The target is a PepSY domain-containing protein from Pseudomonadota.

Target sequence: MKKIQSILMVSMLLGTISVPAMADNDERIYRENRNQYITHDKAREIAIESVGGGYVKHDDVDFEYNRQYGAHFEVEVHGQDGREYEIKIDAKTGKVLYKHQDQ

Starting minibinder sequence: QSSQNLSDEEVKEIVEELIEIARQEIGEEKFKEAVYGDGEGDGLSYFMKEFEKQADKYIKEKGLKDKKKIQMYFYQEFMKYVKEKRQQQ

Co-folded model of the target and the binder:
């Protein structure tokens, strides 16, 4: 009987999706409830607009679930002004909950 | 800016080549999801990760020192490209 290897090993060898072996509980919550939430890509778009332009690296958009903000995205935006912004976005509504200029 | 090295035009050419390599690695279906936002909606994040992987290989193989310049150009210009394509749909 064949054992099914995790997609992770195949993805790393073939250059496809590289799922971290230590994917956290927050990512599982997101996937199990994804029909209730906006996407990571949508959160990126909202965050960039909220600071007037810039870019967000691939690993600077994270879904989190915690008591303070509930289901939300944490986004780090590299603004066009050369400054960095921390944005928190409600995962259900897309509302900007928090905006702070870090550096 | 790197003191040794890549002109803006050279960076553009490298980034365009790396985009094509990354597109080939993930396949046309996934690339379309990145550009047009189809599928589960995280295609852009997925493509960006593949680009970074290919860029790191290229930079190491060529002994380049302009990683940040390559990254900035990619993230700025690729997002512009995506925005334009989604507006033209």
């Amino acid at each position: 009987m064949k054992k099914i290897q995790s997609i992770l090993m195949v993805s790393m060898l073939l250059g496809t999706i590289s799922v971290p072996a230590m994917a956290d509980n927050d990512e599982r919550i997101y996937r199990e409830n994804r029909n209730q939430y906006i996407t990571h890509d949508k959160a990126r778009e909202i965050a960039i607009e909220s600071v007037g332009g810039g870019y967000v690296k691939h690993d600077d958009v994270d879904f989190e679930y915690n008591r303070q903000y509930g289901a939300h995205f944490e986004v780090e935006v590299h603004g066009q002004d050369g400054r960095e912004y921390e944005i928190k976005i409600d995962a259900k509504t897309g509302k900007v909950l928090y905006k702070h200029q870090d550096q | 800016q790197s003191s040794q090295n890549l002109s803006d035009e050279e960076v553009k050419e490298i980034v365009e080549e790396l985009i094509e390599i990354a597109r080939q690695e993930i396949g046309e279906e996934k690339f379309k999801e990145a550009v047009y936002g189809d599928g589960e909606g995280d295609g852009l994040s997925y493509f960006m990760k593949e680009f970074e992987k290919q860029a790191d290989k290229y930079i190491k193989e060529k002994g380049l020192k302009d990683k940040k310049k390559i990254q900035m150009y990619f993230y700025q210009e690729f997002m512009k490209y995506v925005k334009e394509k989604r507006q033209q749909q």

All structures and effects on binding described here come from computation, not from experiment.

Trial 1. What do p.Glu25Ala, p.Glu50Asp and p.Tyr75Arg do to the starting binder?

Result: Predicted binding is greatly reduced, so the start remains the working design. Of the three original residues, only Tyr75 steadily touches the target, lying against its Tyr55, Val56 and Lys57 and hydrogen-bonding to its His58 backbone. Losing that ring is the likeliest cause, though the variant cannot be placed reliably.

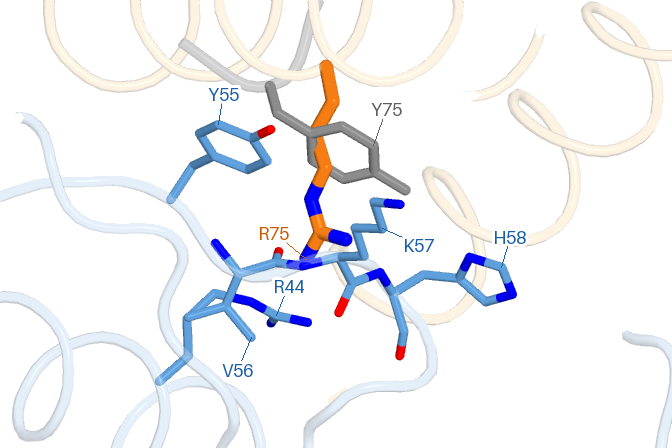
Binder p.Tyr75Arg overlaid on the earlier pose near target Tyr55 and Lys57, with the old side chain gray, the new one orange and target residues blue. These views use one predicted model apiece and draw its polar contacts as dashes; the text follows the consensus of the predictions, so the two can differ.

Trial 2. How does the binder fare with p.Gly41Asp, p.Ser45Tyr and p.Gln71Glu?

Result: It is expected to be a much stronger binder and becomes the working design. In a shifted pose, binder Tyr45 trades serine's side-chain hydrogen bonds for packing against target His40 and His58, while binder Glu71 forms a salt bridge with target Lys57. These gains plausibly outweigh placing the new aspartate near the like charge of target Asp41.

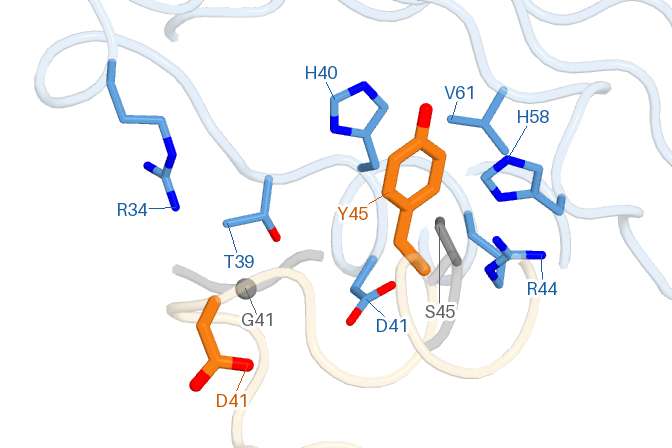
Binder p.Ser45Tyr and p.Gly41Asp with target His40, Asp41 and His58.

Trial 3. What follows from p.Leu44Ala and p.Glu52His?

Result: The pair is predicted to diminish binding sharply and is dropped. Binder Ala44 keeps the backbone hydrogen bond to target Asp41, but His52 finds no lasting partner. The pose moves, and binder Tyr75 loses its bond to the target His58 backbone, so the harm may be indirect.

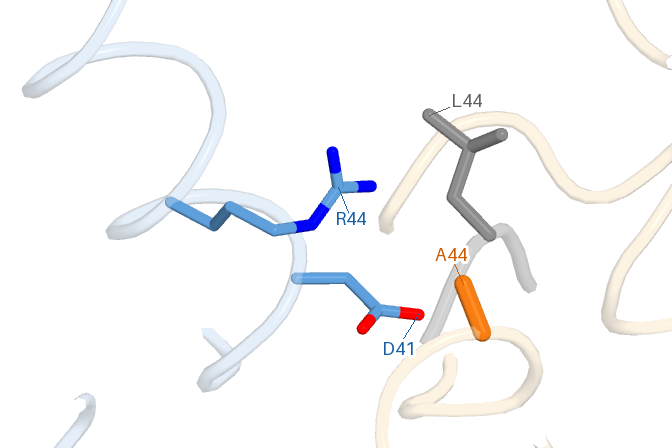
Binder p.Leu44Ala beside target Asp41 and Arg44.

Trial 4. What if the binder takes p.Gly43Arg, p.Leu44Ile and p.Tyr45Glu?

Result: Predicted binding is reduced, and the working design stands. Binder Glu45 reaches target His58 but not His40, and Arg43 lacks glycine's backbone bond to target Asp41. As the binder shifts, its Asp42 also stops hydrogen-bonding to target His40. New contacts, including binder Ile44 against target Asp41, apparently do not compensate.

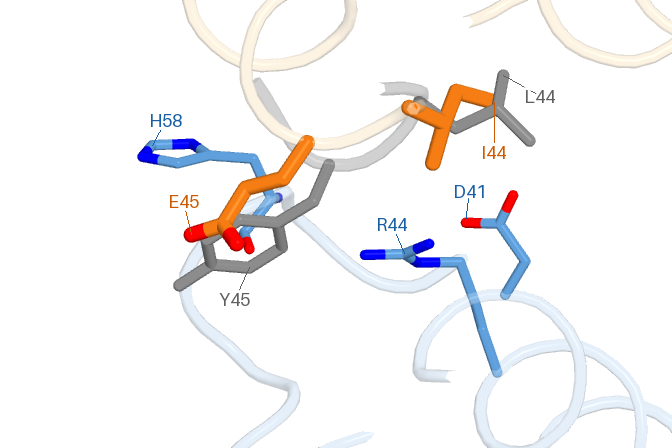
Binder p.Tyr45Glu and p.Leu44Ile, overlaid near target Asp41, Arg44 and His58.

Trial 5. How do p.Tyr45Val, p.Met48Glu and p.Gln76Glu affect binding?

Result: By the model, this variant is far less likely to bind, and it is set aside. It sits differently, with binder Glu48 hydrogen-bonding to target His58 and binder Glu76 making no stable contact. Binder Val45 meets target His58 and Asp59, but is probably too small to span the two histidines as tyrosine does.

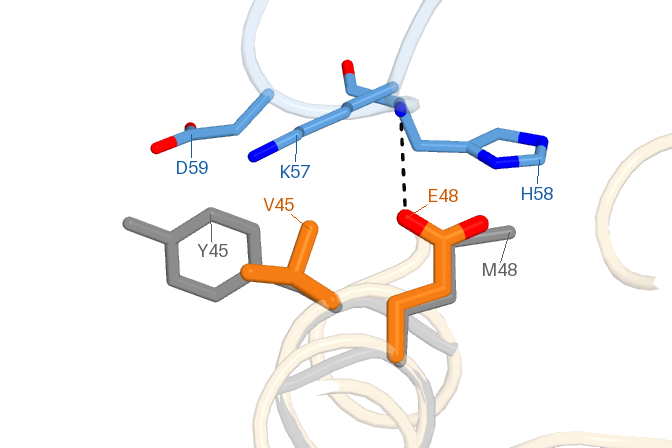
Binder p.Tyr45Val and p.Met48Glu, overlaid near target His58 and Asp59.

Trial 6. What happens with p.Tyr45Asp and p.Met48Gln?

Result: They are expected to reduce affinity greatly and are not kept. No dependable pose emerges. Polar groups replace both the ring against target His40 and His58 and the methionine against target Arg44, so lost packing is a reasonable guess.

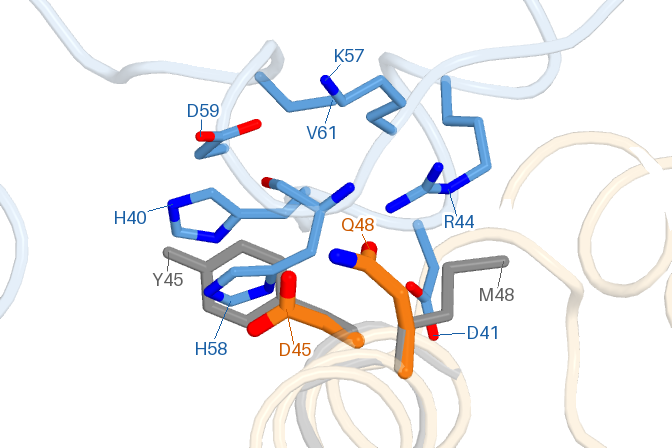
Binder p.Tyr45Asp and p.Met48Gln, overlaid near target His40, Arg44 and His58.

Trial 7. And if p.Tyr45Asp comes with p.Asp41Gly instead?

Result: A weaker binder than the working design is expected, so neither mutation stays. In a shifted pose, binder Asp45 gains a salt bridge to target Arg44 but lies near the negative target Asp59. The binder's loop makes new bonds while losing those from its Asp42 to target His40. The exchange seems not to repay the missing ring.

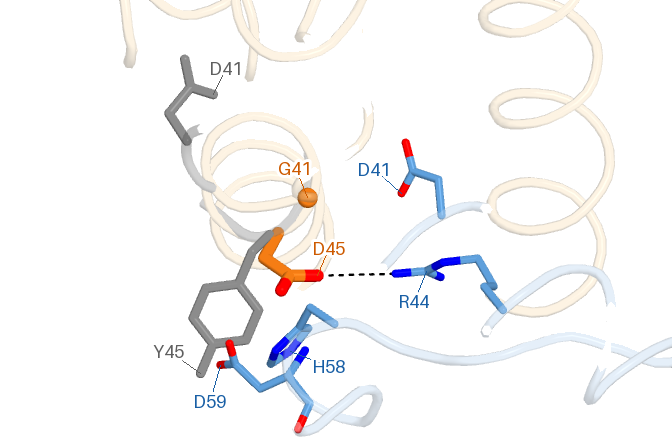
Binder p.Tyr45Asp and p.Asp41Gly, overlaid near target Asp41, Arg44 and Asp59.

Trial 8. Where do p.Tyr45Ser and p.Met48His lead?

Result: Predicted binding falls steeply, and the pair is discarded. Binder His48 rests against target His58, but Ser45 only grazes the target. The binder slides, and its loop loses hydrogen bonds to target Arg34 and His40, suggesting that the tyrosine helps hold that loop in place.

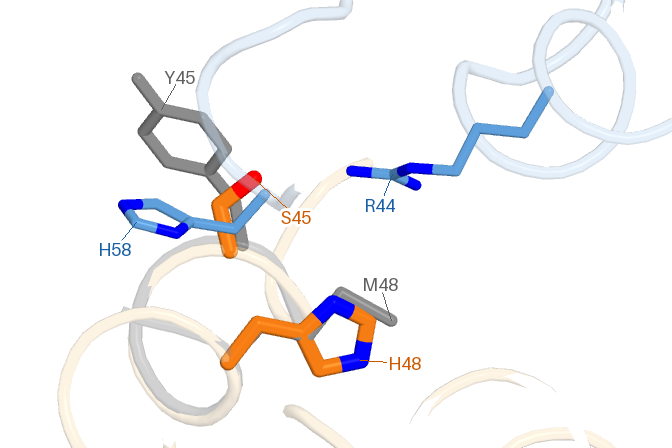
Binder p.Tyr45Ser and p.Met48His, overlaid near target Arg44 and His58.

Trial 9. What is the effect of p.Met48Leu and p.Lys49Leu?

Result: Predicted binding is improved, and both mutations enter the working design. Binder position 48 switches from target Arg44 to His58, which position 49 continues to touch. With Tyr45, the two leucines probably give that histidine a snug nonpolar surround, though their separate contributions are unknown.

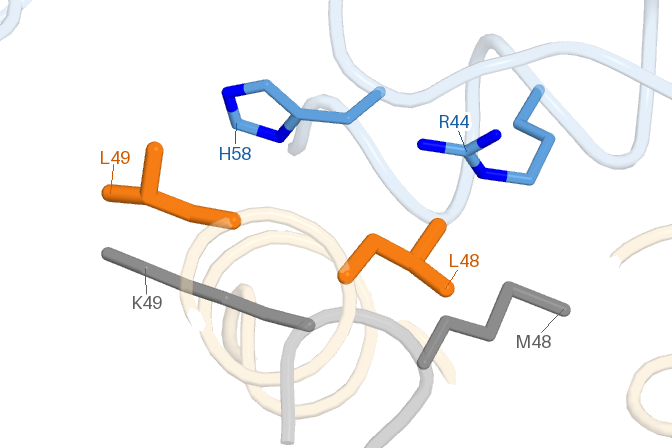
Binder p.Met48Leu and p.Lys49Leu with target Arg44 and His58.

Trial 10. How does this design respond to p.Leu44Arg and p.Tyr75Asp?

Result: It is expected to be a far weaker binder, so both are rejected. In a different pose, binder Arg44 pairs with target Asp41, and binder Asp75 with target Arg44. However, the two arginines lie close together, and tyrosine's contacts with target Val56, Lys57 and His58 disappear. Salt bridges seem a poor substitute for that broad fit.

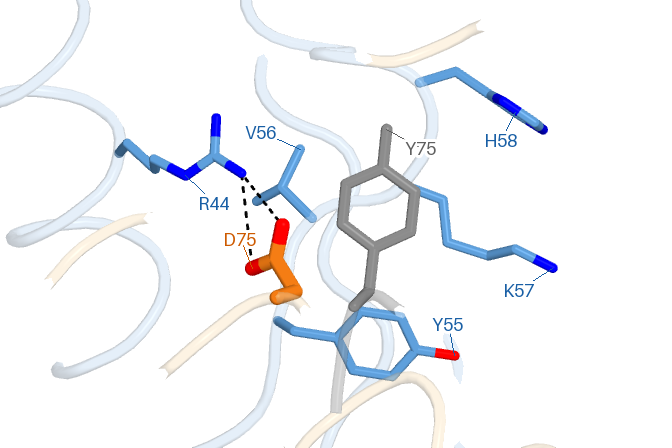
Binder p.Tyr75Asp with target Arg44 and Tyr55 through His58.

Trial 11. What comes of p.Tyr46Asp, p.Leu49Lys and p.Met72Asp?

Result: The set is predicted to diminish binding and is left behind. Binder Lys49 still lies against target His58, Asp72 only brushes target Tyr55 and Lys57, and binder position 46 has no regular target contact before or after. Less nonpolar packing may be responsible, but no single mutation can be blamed.

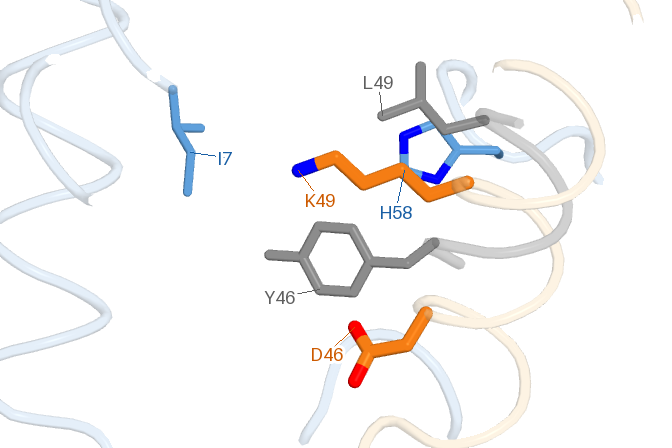
Binder p.Leu49Lys and p.Tyr46Asp with target Ile7 and His58.

Trial 12. What about p.Leu44Asn with p.Tyr45Ser?

Result: Modelled affinity is much reduced, leaving the working design as it is. Binder Asn44 loses the backbone bond to target Asp41, and Ser45 hardly reaches target His58. Contacts form elsewhere as the pose shifts, but they appear not to replace binder Asp42's lost bonds to target His40 and Asp41.

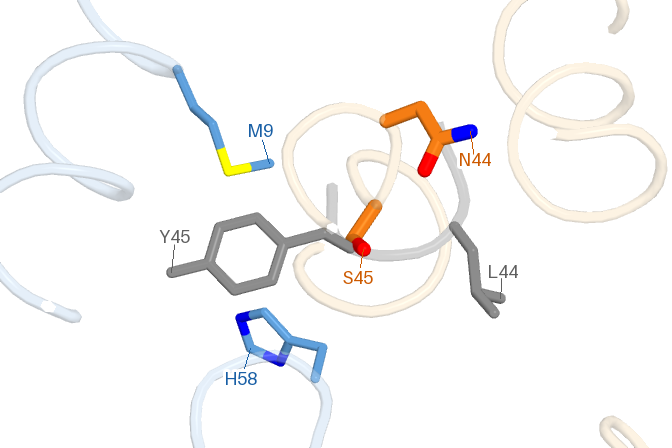
Binder p.Tyr45Ser and p.Leu44Asn, overlaid near target Met9 and His58.

Trial 13. How do p.Asp41Val, p.Leu44Ile and p.Leu48Phe play out?

Result: The model makes binding far less likely, and none is retained. With no trustworthy pose, the contacts cannot say why. Phenylalanine might crowd target His58, or the beta-branched valine and isoleucine might distort the binder backbone facing target Asp41.

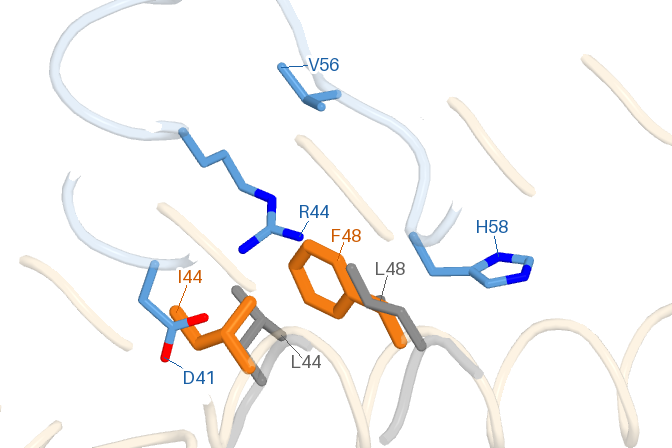
Binder p.Leu48Phe and p.Leu44Ile with target Asp41, Arg44 and His58.

Trial 14. What do p.Asp42Gly, p.Glu71Leu and p.Met72Arg bring?

Result: Predicted binding is greatly reduced, and the variant is dropped. Its placement is uncertain, but it lacks the aspartate that hydrogen-bonds to target His40 and Asp41 and the glutamate that pairs with target Lys57. Binder Arg72, replacing a methionine against target Tyr55, might also repel that lysine.

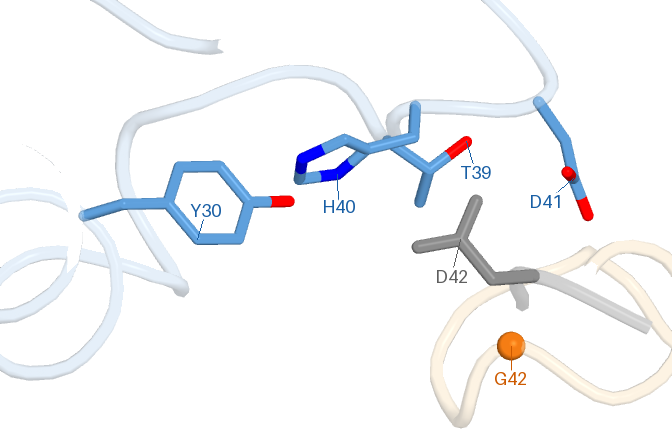
Binder p.Asp42Gly with target Thr39, His40 and Asp41.

Trial 15. What if the mutations are p.Asp42Tyr, p.Tyr45Arg and p.Gln76Glu?

Result: Together they are expected to reduce affinity severely and are not adopted. Binder Tyr42 makes no lasting contact, Arg45 keeps only target His58, and Glu76 leaves target Tyr55 for Gln80. Backbone bonds to target Thr39 and Asp41 vanish as the pose shifts, consistent with the binder's loop losing its anchor.

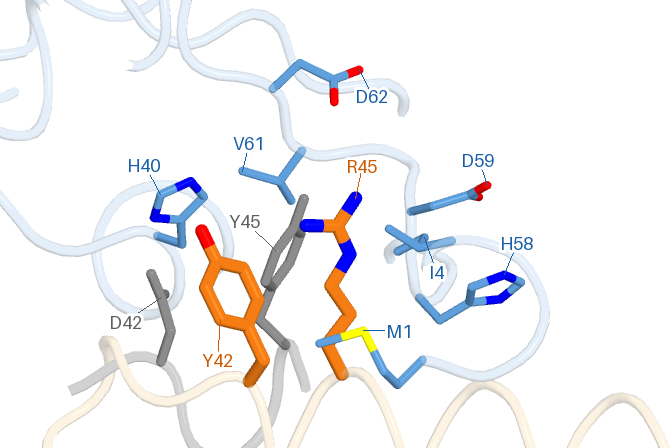
Binder p.Tyr45Arg and p.Asp42Tyr with target His40, His58 and Asp59.

Trial 16. How does p.Tyr45Lys with p.Leu49Thr compare?

Result: A much weaker binder is expected, and the working design holds. The model settles on no reliable arrangement. Both original side chains lie against target His58, and a flexible lysine and a short threonine presumably cover it less well.

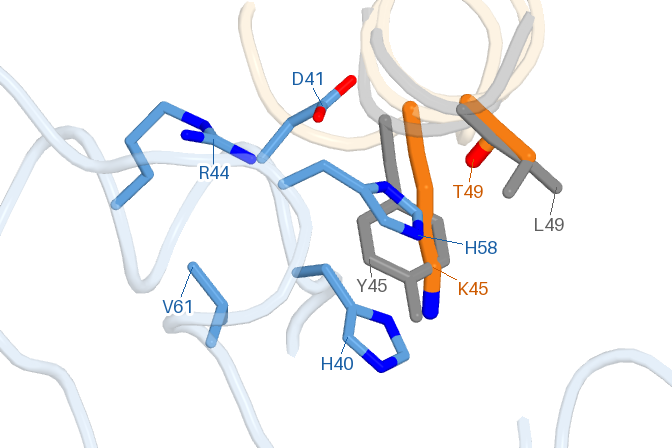
Binder p.Tyr45Lys and p.Leu49Thr, overlaid near target His40 and His58.

Trial 17. What changes with p.Phe31Tyr, p.Tyr45Glu and p.Leu49Lys?

Result: They are predicted to diminish binding greatly and are set aside. Binder position 31 has no stable target contact either way, while Glu45 and Lys49 still touch target His58. As in trial 4, the pose shifts and target His40 loses both the ring and its bonds to binder Asp42, which probably matters more.

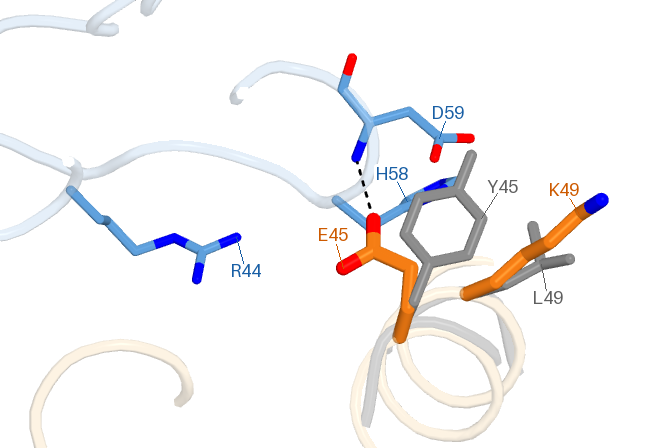
Binder p.Tyr45Glu and p.Leu49Lys, overlaid near target Arg44, His58 and Asp59.

Trial 18. Where do p.Tyr45Leu, p.Met72Trp and p.Tyr75Asp take the design?

Result: It is far less likely to bind, by the model, so none carries forward. No pose is convincing. Both interface tyrosines are gone, and the bulk of leucine and tryptophan apparently cannot make up for their contacts with target His40 and Tyr55 through His58.

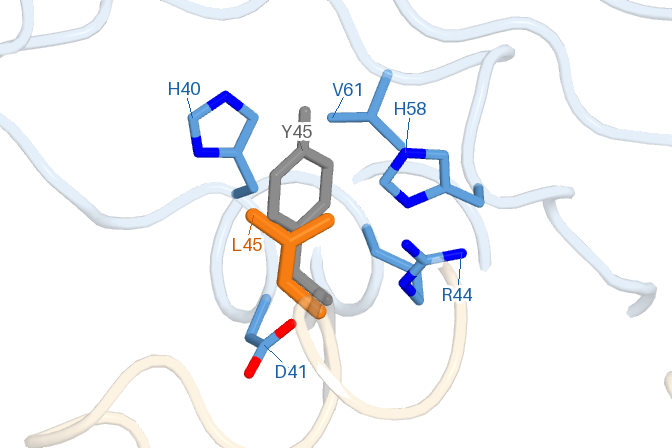
Binder p.Tyr45Leu, overlaid near target His40, His58 and Val61.

Trial 19. What is the effect of p.Met72Asp with p.Met79Phe?

Result: The pair is predicted to boost binding and joins the working design. Binder Met79 has no steady partner, whereas Phe79 nestles against target Arg44, Ile48 and Tyr55. Binder Asp72 gives up packing against target Tyr55 and takes over from binder Glu71 in the salt bridge to target Lys57. Since one bridge replaces another, the new ring is a plausible source of the gain, but neither mutation is tested alone.

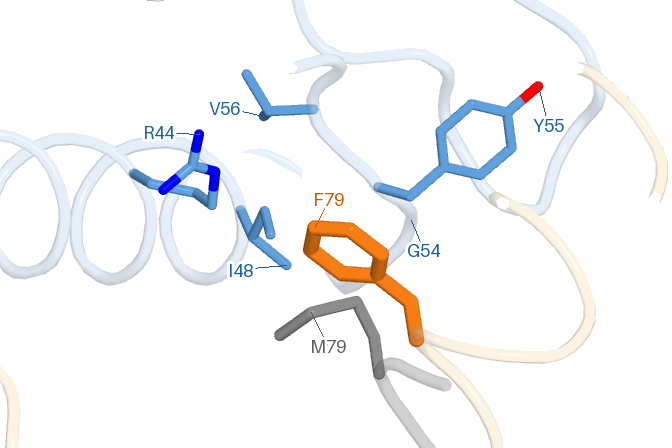
Binder p.Met79Phe with target Arg44, Ile48 and Tyr55.

The best design overall carries p.Gly41Asp, p.Ser45Tyr, p.Met48Leu, p.Lys49Leu, p.Gln71Glu, p.Met72Asp and p.Met79Phe. Its predicted binding is greatly improved over the start, and its interface is modelled with confidence.

Final sequence: QSSQNLSDEEVKEIVEELIEIARQEIGEEKFKEAVYGDGEDDGLYYFLLEFEKQADKYIKEKGLKDKKKIEDYFYQEFFKYVKEKRQQQ

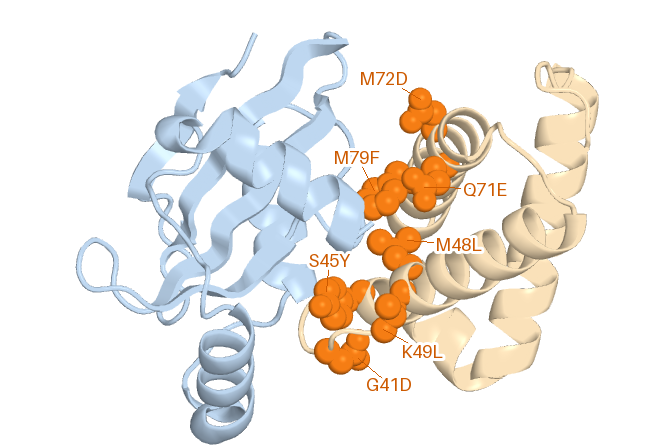
The final complex, with the target pale blue, the binder pale orange and side chains that differ from the start as orange spheres.

The predictions favor a binder that engages target His40 and His58 together. Tyrosine at binder position 45 spans both, with leucines at 48 and 49 adding cover for His58. Nearby, they favor aspartate at binder position 42 to hydrogen-bond with target His40 and Asp41, and an undisturbed backbone at binder positions 43 to 45 to meet that same target aspartate.

On the binder's fourth helix, the favored combination is Tyr75 against target Tyr55 and Lys57, Phe79 against target Arg44, Ile48 and Tyr55, and an acidic side chain at 71 or 72 for target Lys57.

The predictions disfavor replacing binder Asp42, Leu44, Tyr45 or Tyr75. Every variant that does so fares worse, although each also carries other mutations. In particular, they argue against trading either tyrosine for a charged side chain, even when it offers a new salt bridge.